Interviewer: What is the target, and which sequences are we discussing?

Designer: The target is a type II toxin-antitoxin system RelE/ParE family toxin from Flavobacteriales bacterium.

Target sequence: MNVIWSAWALAQLEQLHDWHCAEASQEVADRIVVEIFAVTRQLEELPYSGQFEPWLEHQGLGHRRVVVGNYKVVYRVLEEEVRIVDVFDSRQDPDKMTV

Starting nanobody, numbered straight along the chain: QVQLVESGGGLVQAGGSLRLSCAASGSTSSIRAVGWYRQAPGKQRELVAVIFSSRTKAYADSVEGRSTISSDNAKNTVYLQLSSLKPEDTAVYYCNALPNLESDDDWLEGYWGQGTQVTVSS

Predicted structure:
């Protein structure tokens, strides 16, 4: 099953890379980004392996998540595609998750 | 539709260098990121490097300091320069394009090329 990314999710990934470069190092930022991509590649074979995201359950759109460090990689399975819709810092207010 | 063609692979001695090319054609204006991956026999495909349309770049630890990803937007081509090659770098190298999801084409599948073989002899 193919994995595709929203423009918003890719922008969030770039922003977290910039943040970790400033607060730690490029090596740390690269490792987090690479790990997030690696986890999303695993969803090609195991698209339903992520838990349902409870904070989005009320929308009824089947949002799932996988966790990488402090980040939630939020996705849906729709039309035989894994759609990455957000990369969200779990320490923020969950009402700020974008769908 | 987007089509990807990898080139630049081959046989090289350890310590050598190669420049891989990922040429994109078709509806390329929607591409937001291009990643280079590699797959050795019996292993899972792993990310080597990624470049975003913003020119942000990220590299896997296994190639840190030995690779450079870059783009030539006029040619719709992304390059992966590999140096100080080791036998462990032997793999088929693939590129993958990530499209923008903001249009009717934004739910089109990410595209994989056919791959280019890199073989590093000791």
């Amino acid at each position: 099953m193919n994995v595709i990314w929203s423009a918003w999710a890719l922008a969030q990934l770039e922003q977290l890379h910039d943040w970790h470069c400033a607060e730690a190092s490029q090596e740390v930022a690269d490792r987090i980004v690479v790990e997030i991509f690696a986890v999303t590649r695993q969803l090609e074979e195991l698209p339903y392996s992520g838990q349902f995201e409870p904070w989005l359950e009320h929308q009824g759109l089947g949002h799932r998540r996988v966790v990488v460090g402090n980040y939630k990689v939020v996705y849906r399975v729709l039309e035989e595609e894994v759609r990455i819709v957000d990369v969200f810092d779990s320490r923020q207010d969950p009402d700020k998750m974008t769908v | 539709q987007v089509q990807l063609v990898e080139s630049g692979g081959g046989l090289v001695q350890a310590g050598g260098s190669l420049r891989l090319s990922c040429a994109a054609s078709g509806s390329t204006s929607s591409i937001r990121a291009v990643g280079w991956y590699r797959q050795a026999p019996g292993k899972q495909r792993e990310l080597v490097a990624v470049i975003f349309s913003s020119r942000t770049k990220a590299y896997a630890d296994s190639v840190e300091g030995r690779s450079t990803i870059s783009s030539d937007n006029a040619k719709n081509t992304v390059y992966l320069q590999l140096s100080s090659l080791k036998p462990e770098d032997t793999a088929v190298y693939y590129c993958n394009a990530l499209p923008n999801l903001e249009s009717d084409d934004d739910w089109l599948e990410g595209y994989w090329g056919q791959g280019t073989q890199v073989t590093v002899s000791s």

The structures and the binding effects here are all computed, not measured, so however plausible they look, they remain predictions.

Interviewer: The first round makes three replacements in the nanobody: Y to V at position 59, L to I at position 98 and D to T at position 106. Y59 gives a backbone hydrogen bond to the target's D30, L98 rests against the target's W5, L10 and F37, and D106 has no lasting contact. Should this variant bind the target worse than the parent sequence?

Designer: No, it is predicted to bind better, so all three are carried forward. V59 keeps the backbone bond to D30, and I98 keeps W5 and L10 but leaves F37. T106 now pairs backbone to backbone with A7, while W107 reaches I4 and W5. The extra CDR3 contacts may explain the gain, but the three replacements share the credit.

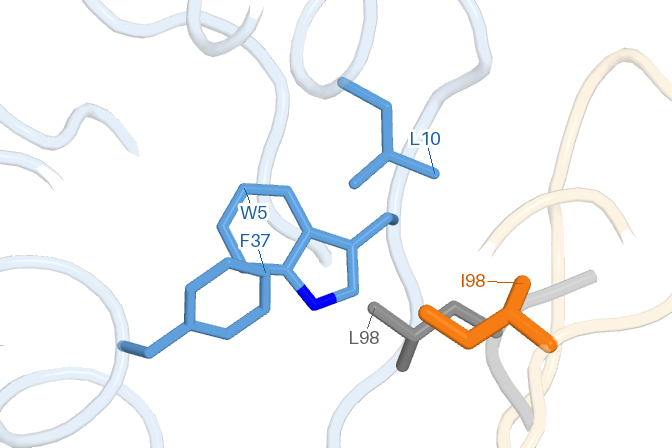
L98I in close-up, with the old side chain in gray, the new one in orange and the target's W5, L10 and F37 in blue. Here and below, any dashes link polar atoms that lie close in one sampled model; the text follows the consensus of the predictions, so the two can differ.

Interviewer: Next come K to L at position 57, N to E at 96, L to I at 108 and G to S at 110. K57 makes a backbone hydrogen bond to H17. N96 only grazes R41, and G110 does the same with N2 and V3. L108 pairs through its backbone with W5 and lies against A7. Does the variant still hold onto the target as well as before?

Designer: No, it is predicted to hold on less well, and the parent sequence stays. L57 keeps its bond and E96 gains a salt bridge with R41, but I108 retains just a faint touch on I4. The backbone pairings of L108 with W5 and T106 with A7 both disappear. Those losses probably outweigh the new salt bridge, though four replacements are mixed together.

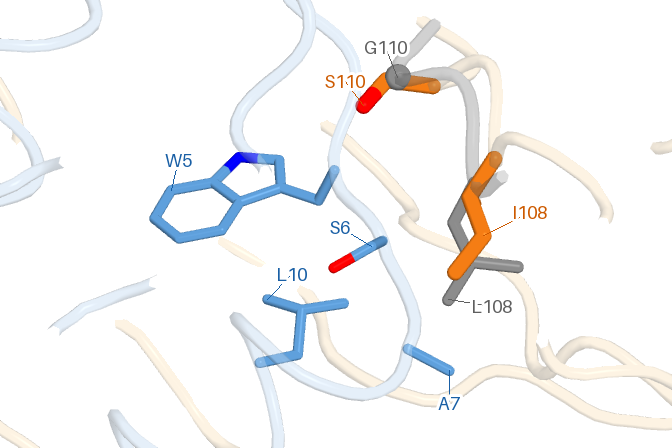
L108I and G110S in close-up, with the target's W5, S6, A7 and L10.

Interviewer: Now L to I at position 108 alone, where L108 has that backbone pairing with W5 and its contact with A7. If it were made, would binding to the target suffer?

Designer: Yes, binding is expected to suffer, so L108 stays. I108 again barely reaches I4, and T106 loses its pairing with A7. The two side chains are equally greasy and equal in size, so the likelier cause is the lost backbone pairing.

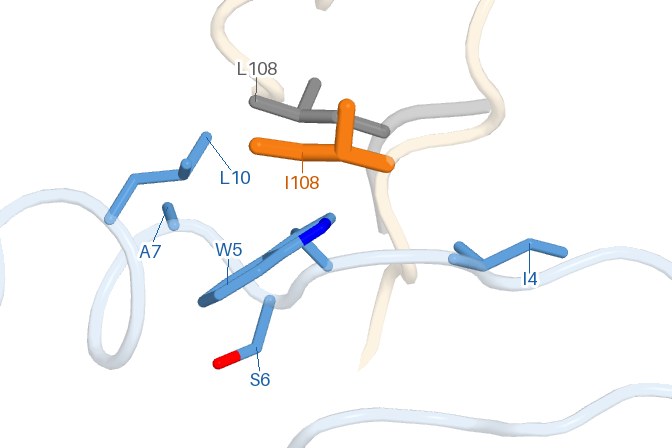
L108I in close-up, with the target's I4, W5, S6, A7 and L10.

Interviewer: This round has F to W at position 52, K to T at 57, V to Y at 59 and T to S at 106. F52 sits against L13, E14 and F37; K57 and V59 give backbone bonds to H17 and D30; T106 pairs with A7. Does the variant outperform the parent sequence at binding?

Designer: No, it is predicted to underperform by a wide margin, and none of the four is kept. The binder shifts on the target. W52 hydrogen-bonds to the backbone of L10 and covers L13 and E14, but T57 and Y59 lose their backbone bonds, and W107 comes away from I4 and W5. The lost anchoring probably costs more than W52 brings, though no single replacement can be blamed.

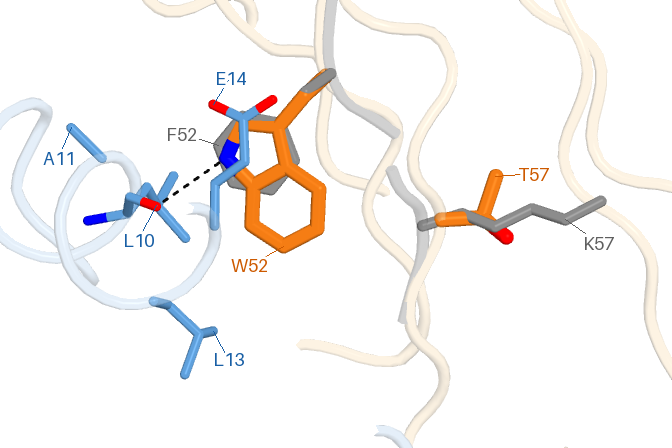
F52W and K57T in close-up, the old binder laid onto the new pose, with the target's L10, A11, L13 and E14.

Interviewer: Next, S to T at position 54, W to S at 107 and L to Y at 108. S54 hydrogen-bonds to E14, W107 covers I4, W5, S6, R83 and V85, and L108 pairs with W5 and touches A7. True or false: with these, the binder no longer binds the target as well as the parent sequence?

Designer: True, it is predicted to bind far less well, and the parent sequence stands. The model gives no trustworthy placement for this variant, so its new contacts can't be read. Serine is much smaller than tryptophan and could not cover the same surface, but the three changes can't be separated.

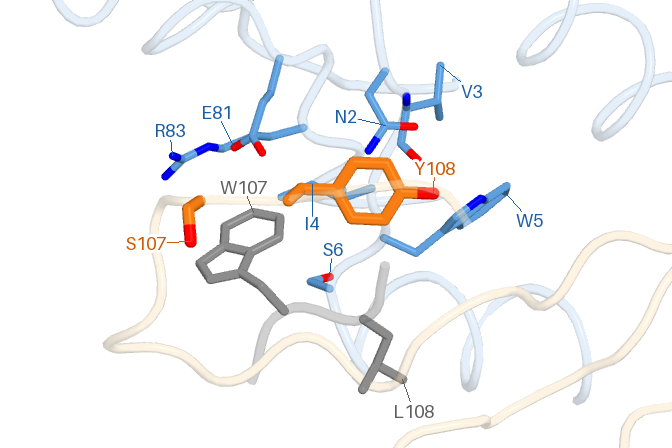
L108Y and W107S in close-up, the variant laid onto the earlier design's pose, with the target's N2, V3, I4, W5, S6, E81 and R83.

Interviewer: Take F to W at position 52 by itself. F52 still lies on L13, E14 and F37. Should this variant bind the target worse than the parent sequence?

Designer: Yes, much worse by prediction, so F52 remains. Locally W52 looks good: it bonds to the backbone of L10 and packs against L10, L13, E14, V33 and F37. Elsewhere, T106 drops its pairing with A7, and W107 leaves W5 and S6. The bulkier ring may be accommodated at CDR3's expense.

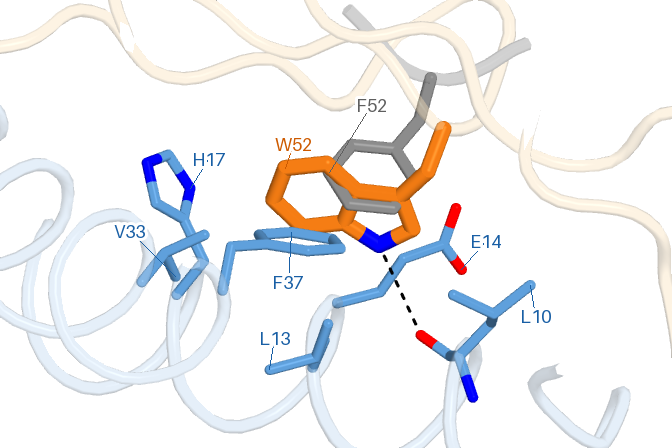
F52W in close-up, with the target's L10, L13, E14, H17, V33 and F37.

Interviewer: L to R at position 101 comes next, where L101 has no lasting contact with the target in the parent sequence. Does the variant still hold onto the target as well as before?

Designer: Yes, and it is predicted to hold better, so R101 is carried forward. R101 has no steady contact of its own here either, so the contacts don't explain the gain.

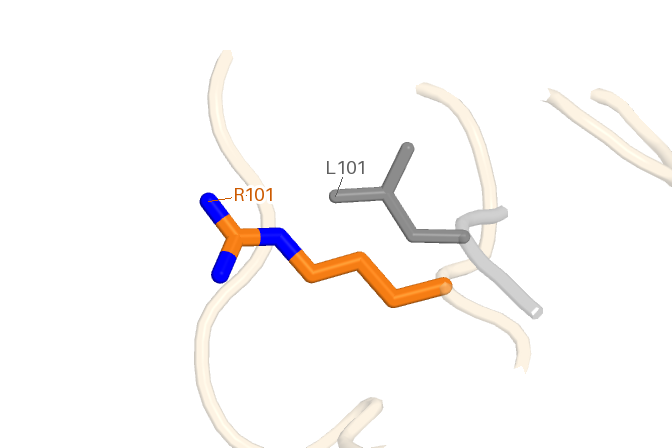
L101R in close-up, with no target residue near enough to be drawn.

Interviewer: With R101 in place, F to W at position 52 is tried again. F52 has the same neighbors: L13, E14 and F37. If it were made, would binding to the target suffer?

Designer: Yes, binding is again expected to suffer badly, and F52 stays. W52 covers L13, E14, V33 and F37, and T56 gains a hydrogen bond to E14. But R32 loses its salt bridge with E14, and T106 loses its pairing with A7. As before, the larger ring seems to come with losses elsewhere.

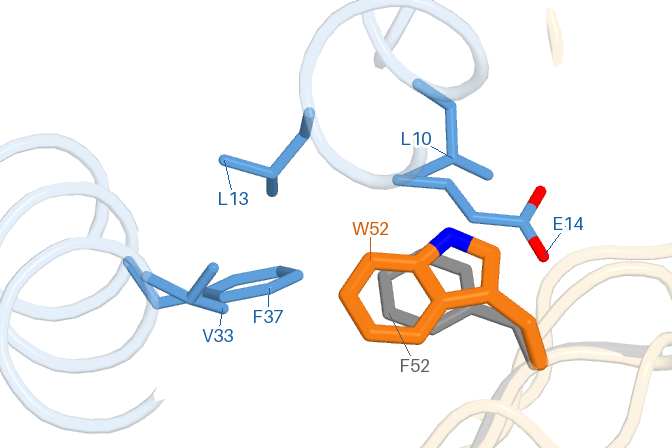
F52W in close-up on the R101 background, with the target's L10, L13, E14, V33 and F37.

Interviewer: Here are four together: F to W at position 52, K to T at 57, V to Y at 59 and W to L at 107. F52 touches L13, E14 and F37, K57 and V59 give backbone bonds to H17 and D30, and W107 covers I4, W5, S6, R83 and V85. Does the variant outperform the parent sequence at binding?

Designer: Yes, it is predicted to outperform, and all four are carried forward. The binder settles into a shifted pose. W52 bonds to the backbone of L10 and packs on L13 and E14, T57 and Y59 keep their backbone bonds, and L107 rests on I4. The smaller leucine may leave CDR3 room to adjust around W52, but the gain belongs to the set.

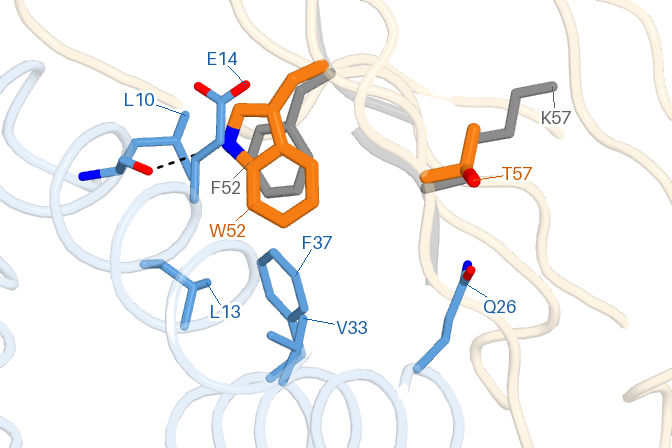
F52W and K57T in close-up, with the target's L10, L13, E14, Q26, V33 and F37.

Interviewer: Now A to P at position 58, where A58 nestles against D30 and V33. True or false: with it, the binder no longer binds the target as well as the parent sequence?

Designer: True, it is predicted to bind far less well, so A58 stays. No reliable pose comes out. Proline stiffens the backbone, which probably suits this stretch poorly, since neighbors T57 and Y59 both hold the target through their backbones.

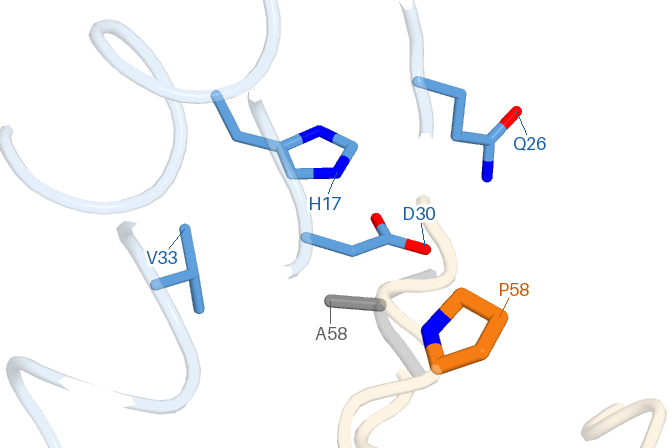
A58P in close-up, the variant laid onto the earlier design's pose, with the target's H17, Q26, D30 and V33.

Interviewer: R to L at position 32 is next; R32 lies against A7. Should this variant bind the target worse than the parent sequence?

Designer: Yes, much worse by prediction, and R32 is retained. L32 touches both A7 and L10, so the greasy contact actually grows. But P99 loses its backbone pairing with W5 and its contact with I4, and T56 leaves H17. Those losses are the likelier reason.

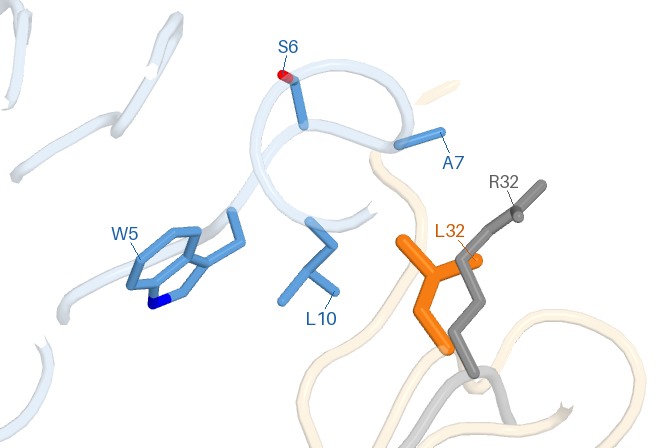
R32L in close-up, with the target's W5, S6, A7 and L10.

Interviewer: Then E to A at position 109, where E109 makes only glancing contact with N2 and I4. Does the variant still hold onto the target as well as before?

Designer: No, it is predicted to hold on less well, so E109 stays. A109 has no lasting contact. Alanine removes both the charge and the reach of glutamate, but such faint contacts don't fully account for the drop.

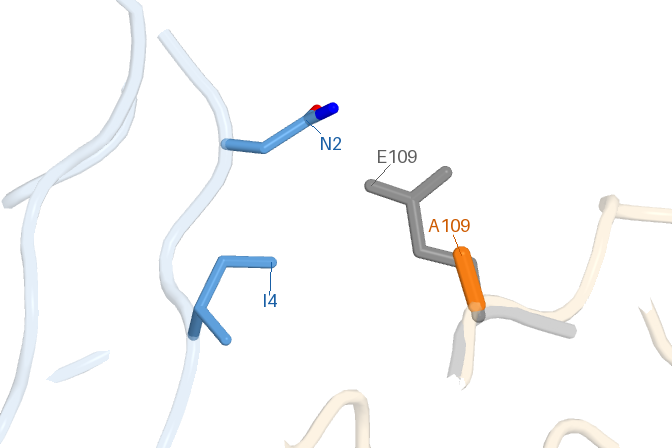
E109A in close-up, with the target's N2 and I4.

Interviewer: Four more: R to L at position 32, W to Q at 52, Y to H at 59 and R to Q at 101. R32 touches A7, W52 bonds to the backbone of L10 and packs on L13 and E14, and Y59 gives its backbone bond to D30. In the present pose R101 forms a salt bridge with E81, packs on I4 and pairs through its backbone with W5 and A7. If these were made, would binding to the target suffer?

Designer: Yes, severely, by prediction, and all four are dropped. Q52 keeps the bond to L10 but loses the packing, and H59 keeps its backbone bond. L32 touches A7 and L10. Q101 only brushes W5, S6 and R83. Neutral glutamine can't form the salt bridge with E81, which probably contributes to the loss.

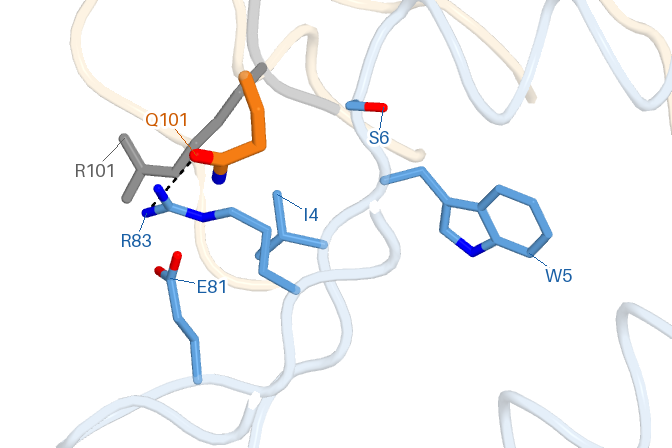
R101Q in close-up, with the target's I4, W5, S6, E81 and R83.

Interviewer: Next are V to L at position 50, W to F at 52, T to S at 57 and D to E at 104. V50 packs on F37, W52 holds L10, L13 and E14, T57 gives its backbone bond to H17, and D104 forms a salt bridge with R83. Does the variant outperform the parent sequence at binding?

Designer: No, it is predicted to fall far short, and the parent sequence stands. L50 still meets F37, and F52 still covers L13 and E14 but can't make tryptophan's side-chain hydrogen bond to L10. S57 loses its backbone bond, and E104 loses the salt bridge despite having the same charge. The missing polar contacts are a plausible joint cause.

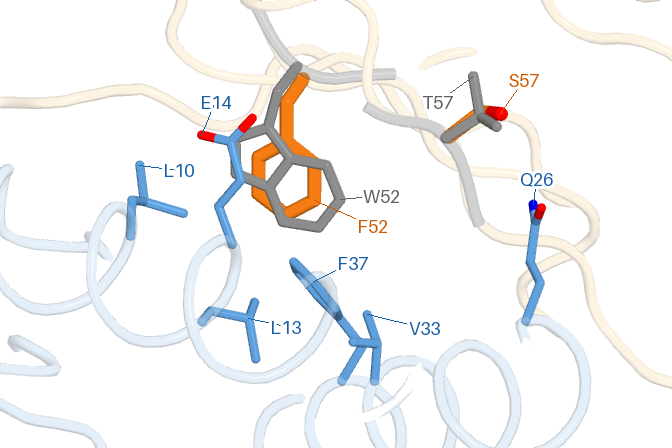
W52F and T57S in close-up, with the target's L10, L13, E14, Q26, V33 and F37.

Interviewer: This round has R to V at position 32, V to W at 50, R to Y at 101 and L to W at 107. R32 touches A7, V50 meets F37, R101 grips E81 and pairs with W5 and A7, and L107 rests on I4. True or false: with these, the binder no longer binds the target as well as the parent sequence?

Designer: True, it is predicted to bind far less well, and none is kept. V32 moves to L10, and W50 still meets F37. Y101 packs on I4, W5, S6 and R83, but it has no positive charge to pair with E81. W107 finds no steady contact. Losing that charge pair may matter, though the four can't be told apart.

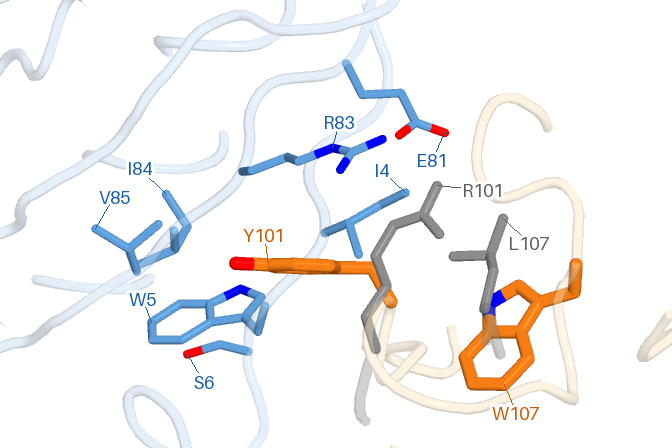
R101Y and L107W in close-up, with the target's I4, W5, S6, E81, R83, I84 and V85.

Interviewer: Consider A to G at position 33, T to V at 57, I to L at 98 and L to R at 107. A33 grazes L10, T57 gives its backbone bond to H17, I98 packs on W5, L10 and F37, and L107 on I4. Should this variant bind the target worse than the parent sequence?

Designer: Yes, much worse by prediction, so the parent sequence remains. The binder adopts a different pose. G33 and R107 have no lasting contact, V57 only skims H17 and D30, and L98 keeps L10 alone. A charged arginine is a poor substitute for leucine against greasy I4, which may be part of the problem.

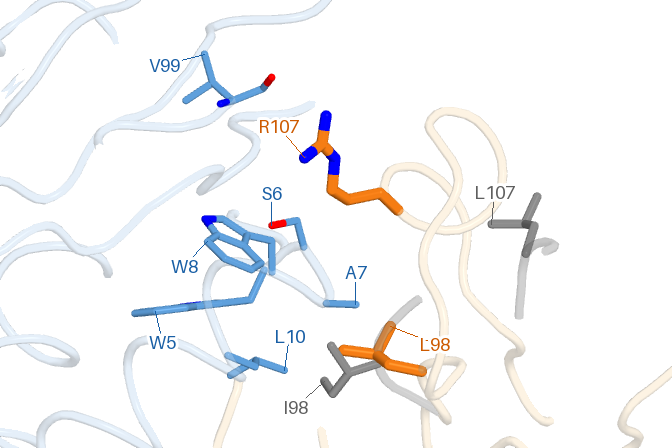
I98L and L107R in close-up, the old binder laid onto the new pose, with the target's W5, S6, A7, W8, L10 and V99.

Interviewer: Now N to A at position 100, where N100 lies on W5. Does the variant still hold onto the target as well as before?

Designer: No, it is predicted to hold on far less well, and N100 stays. A100 touches A7 instead, R101 loses its backbone pairing with A7, and L107 leaves I4. Alanine is smaller and lacks asparagine's polar group, so the loop may no longer be held in the same way.

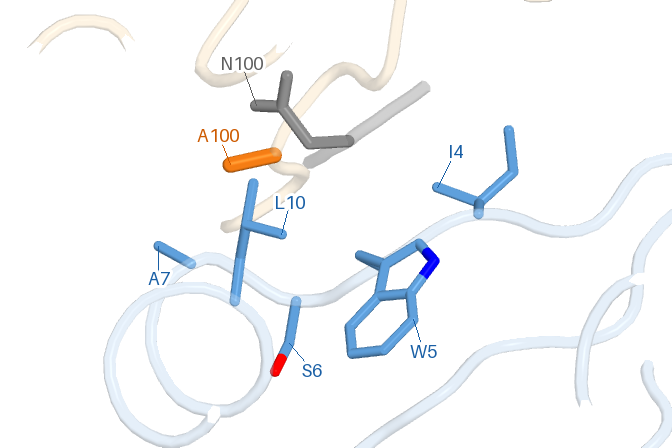
N100A in close-up, with the target's I4, W5, S6, A7 and L10.

Interviewer: Next, T to I at position 56, T to D at 57 and Y to M at 59. T56 hydrogen-bonds to E14 and packs on E14 and H17, while T57 and Y59 give backbone bonds to H17 and D30. If these were made, would binding to the target suffer?

Designer: Yes, binding is expected to suffer greatly, and the three are rejected. There is no dependable pose to read. Isoleucine's side chain can't hydrogen-bond to E14, and aspartate adds negative charge near an already acidic patch, so either could contribute.

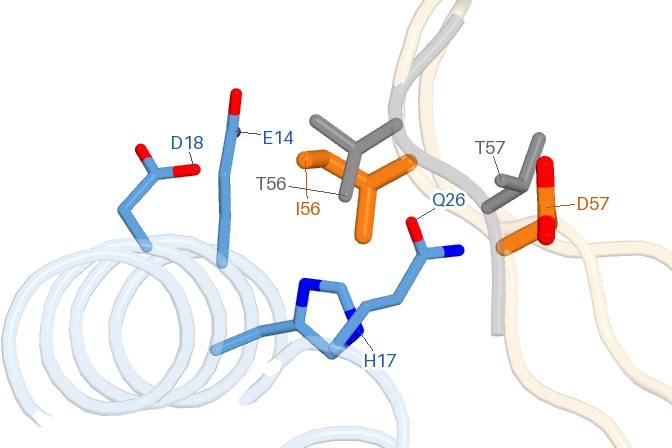
T56I and T57D in close-up, with the target's E14, H17, D18 and Q26.

Interviewer: And S to K at position 54, Y to R at 59, L to T at 107 and E to D at 109? S54 hydrogen-bonds to E14, Y59 gives its backbone bond to D30, L107 packs on I4, and E109 grazes N2 and I4. Does the variant outperform the parent sequence at binding?

Designer: No, it is predicted to underperform heavily, so the parent sequence is unchanged. R59 keeps its backbone bond, and D109 gains a hydrogen bond to N2. But K54 and T107 have no steady contact, and I98 leaves L10. Threonine is smaller and more polar than leucine, which may weaken the greasy contact at I4.

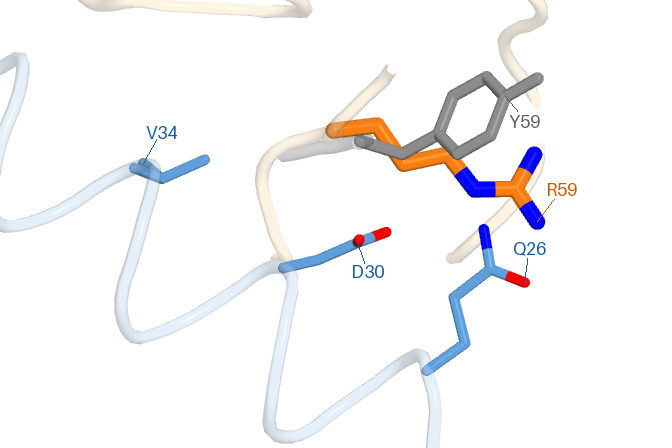
Y59R in close-up, with the target's Q26, D30 and V34.

Interviewer: Which design stands at the end?

Designer: The best is the one formed when W52, T57, Y59 and L107 join I98, R101 and T106. It is predicted to bind far better than the start.

Final sequence: QVQLVESGGGLVQAGGSLRLSCAASGSTSSIRAVGWYRQAPGKQRELVAVIWSSRTTAYADSVEGRSTISSDNAKNTVYLQLSSLKPEDTAVYYCNAIPNRESDDTLLEGYWGQGTQVTVSS

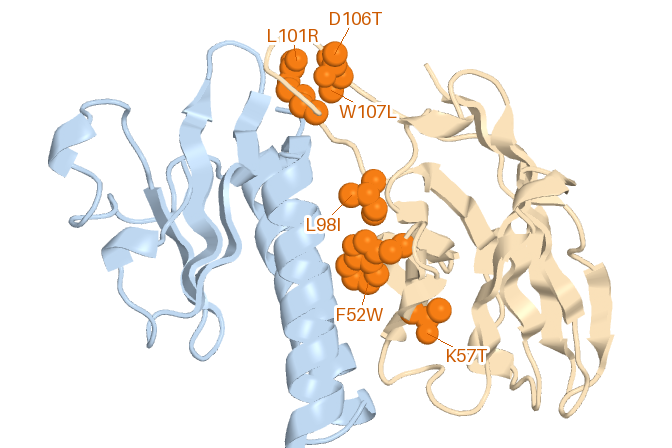
The whole final complex, with the target in pale blue, the binder in pale orange and the side chains that differ from the start as orange spheres.

Interviewer: So what does this target want from a binder?

Designer: The predictions favor three things. First, CDR2 should lie along the target helices. An aromatic at position 52 covers L13 and E14, and tryptophan adds a bond to L10, but it pays only in the right company: alone it fails twice. Small hydroxyl residues at 54 and 56 suit E14, though their replacements were tested only in groups. Positions 57 and 59 work through their backbones, so keeping the chain's shape there seems to matter more than a particular side chain. Position 58 wants small alanine, not proline.

Second, CDR3 needs a greasy base with charges placed around it. I98 and L107 fit W5, L10, F37 and I4. R101 faces E81 and D104 faces R83. Arginine at 101 helps on its own, while the evidence for 98, 104 and 107 comes from mixed rounds.

Third, the loops need to keep their shape. Single replacements at R32, N100 and E109 are all predicted to hurt, as is L108 to isoleucine in an earlier parent sequence, even where the direct contacts look modest. What to avoid is judging a replacement by its local contacts alone: W52 and L32 both gain neighbors and still lose when the backbone pairing of CDR3 comes apart.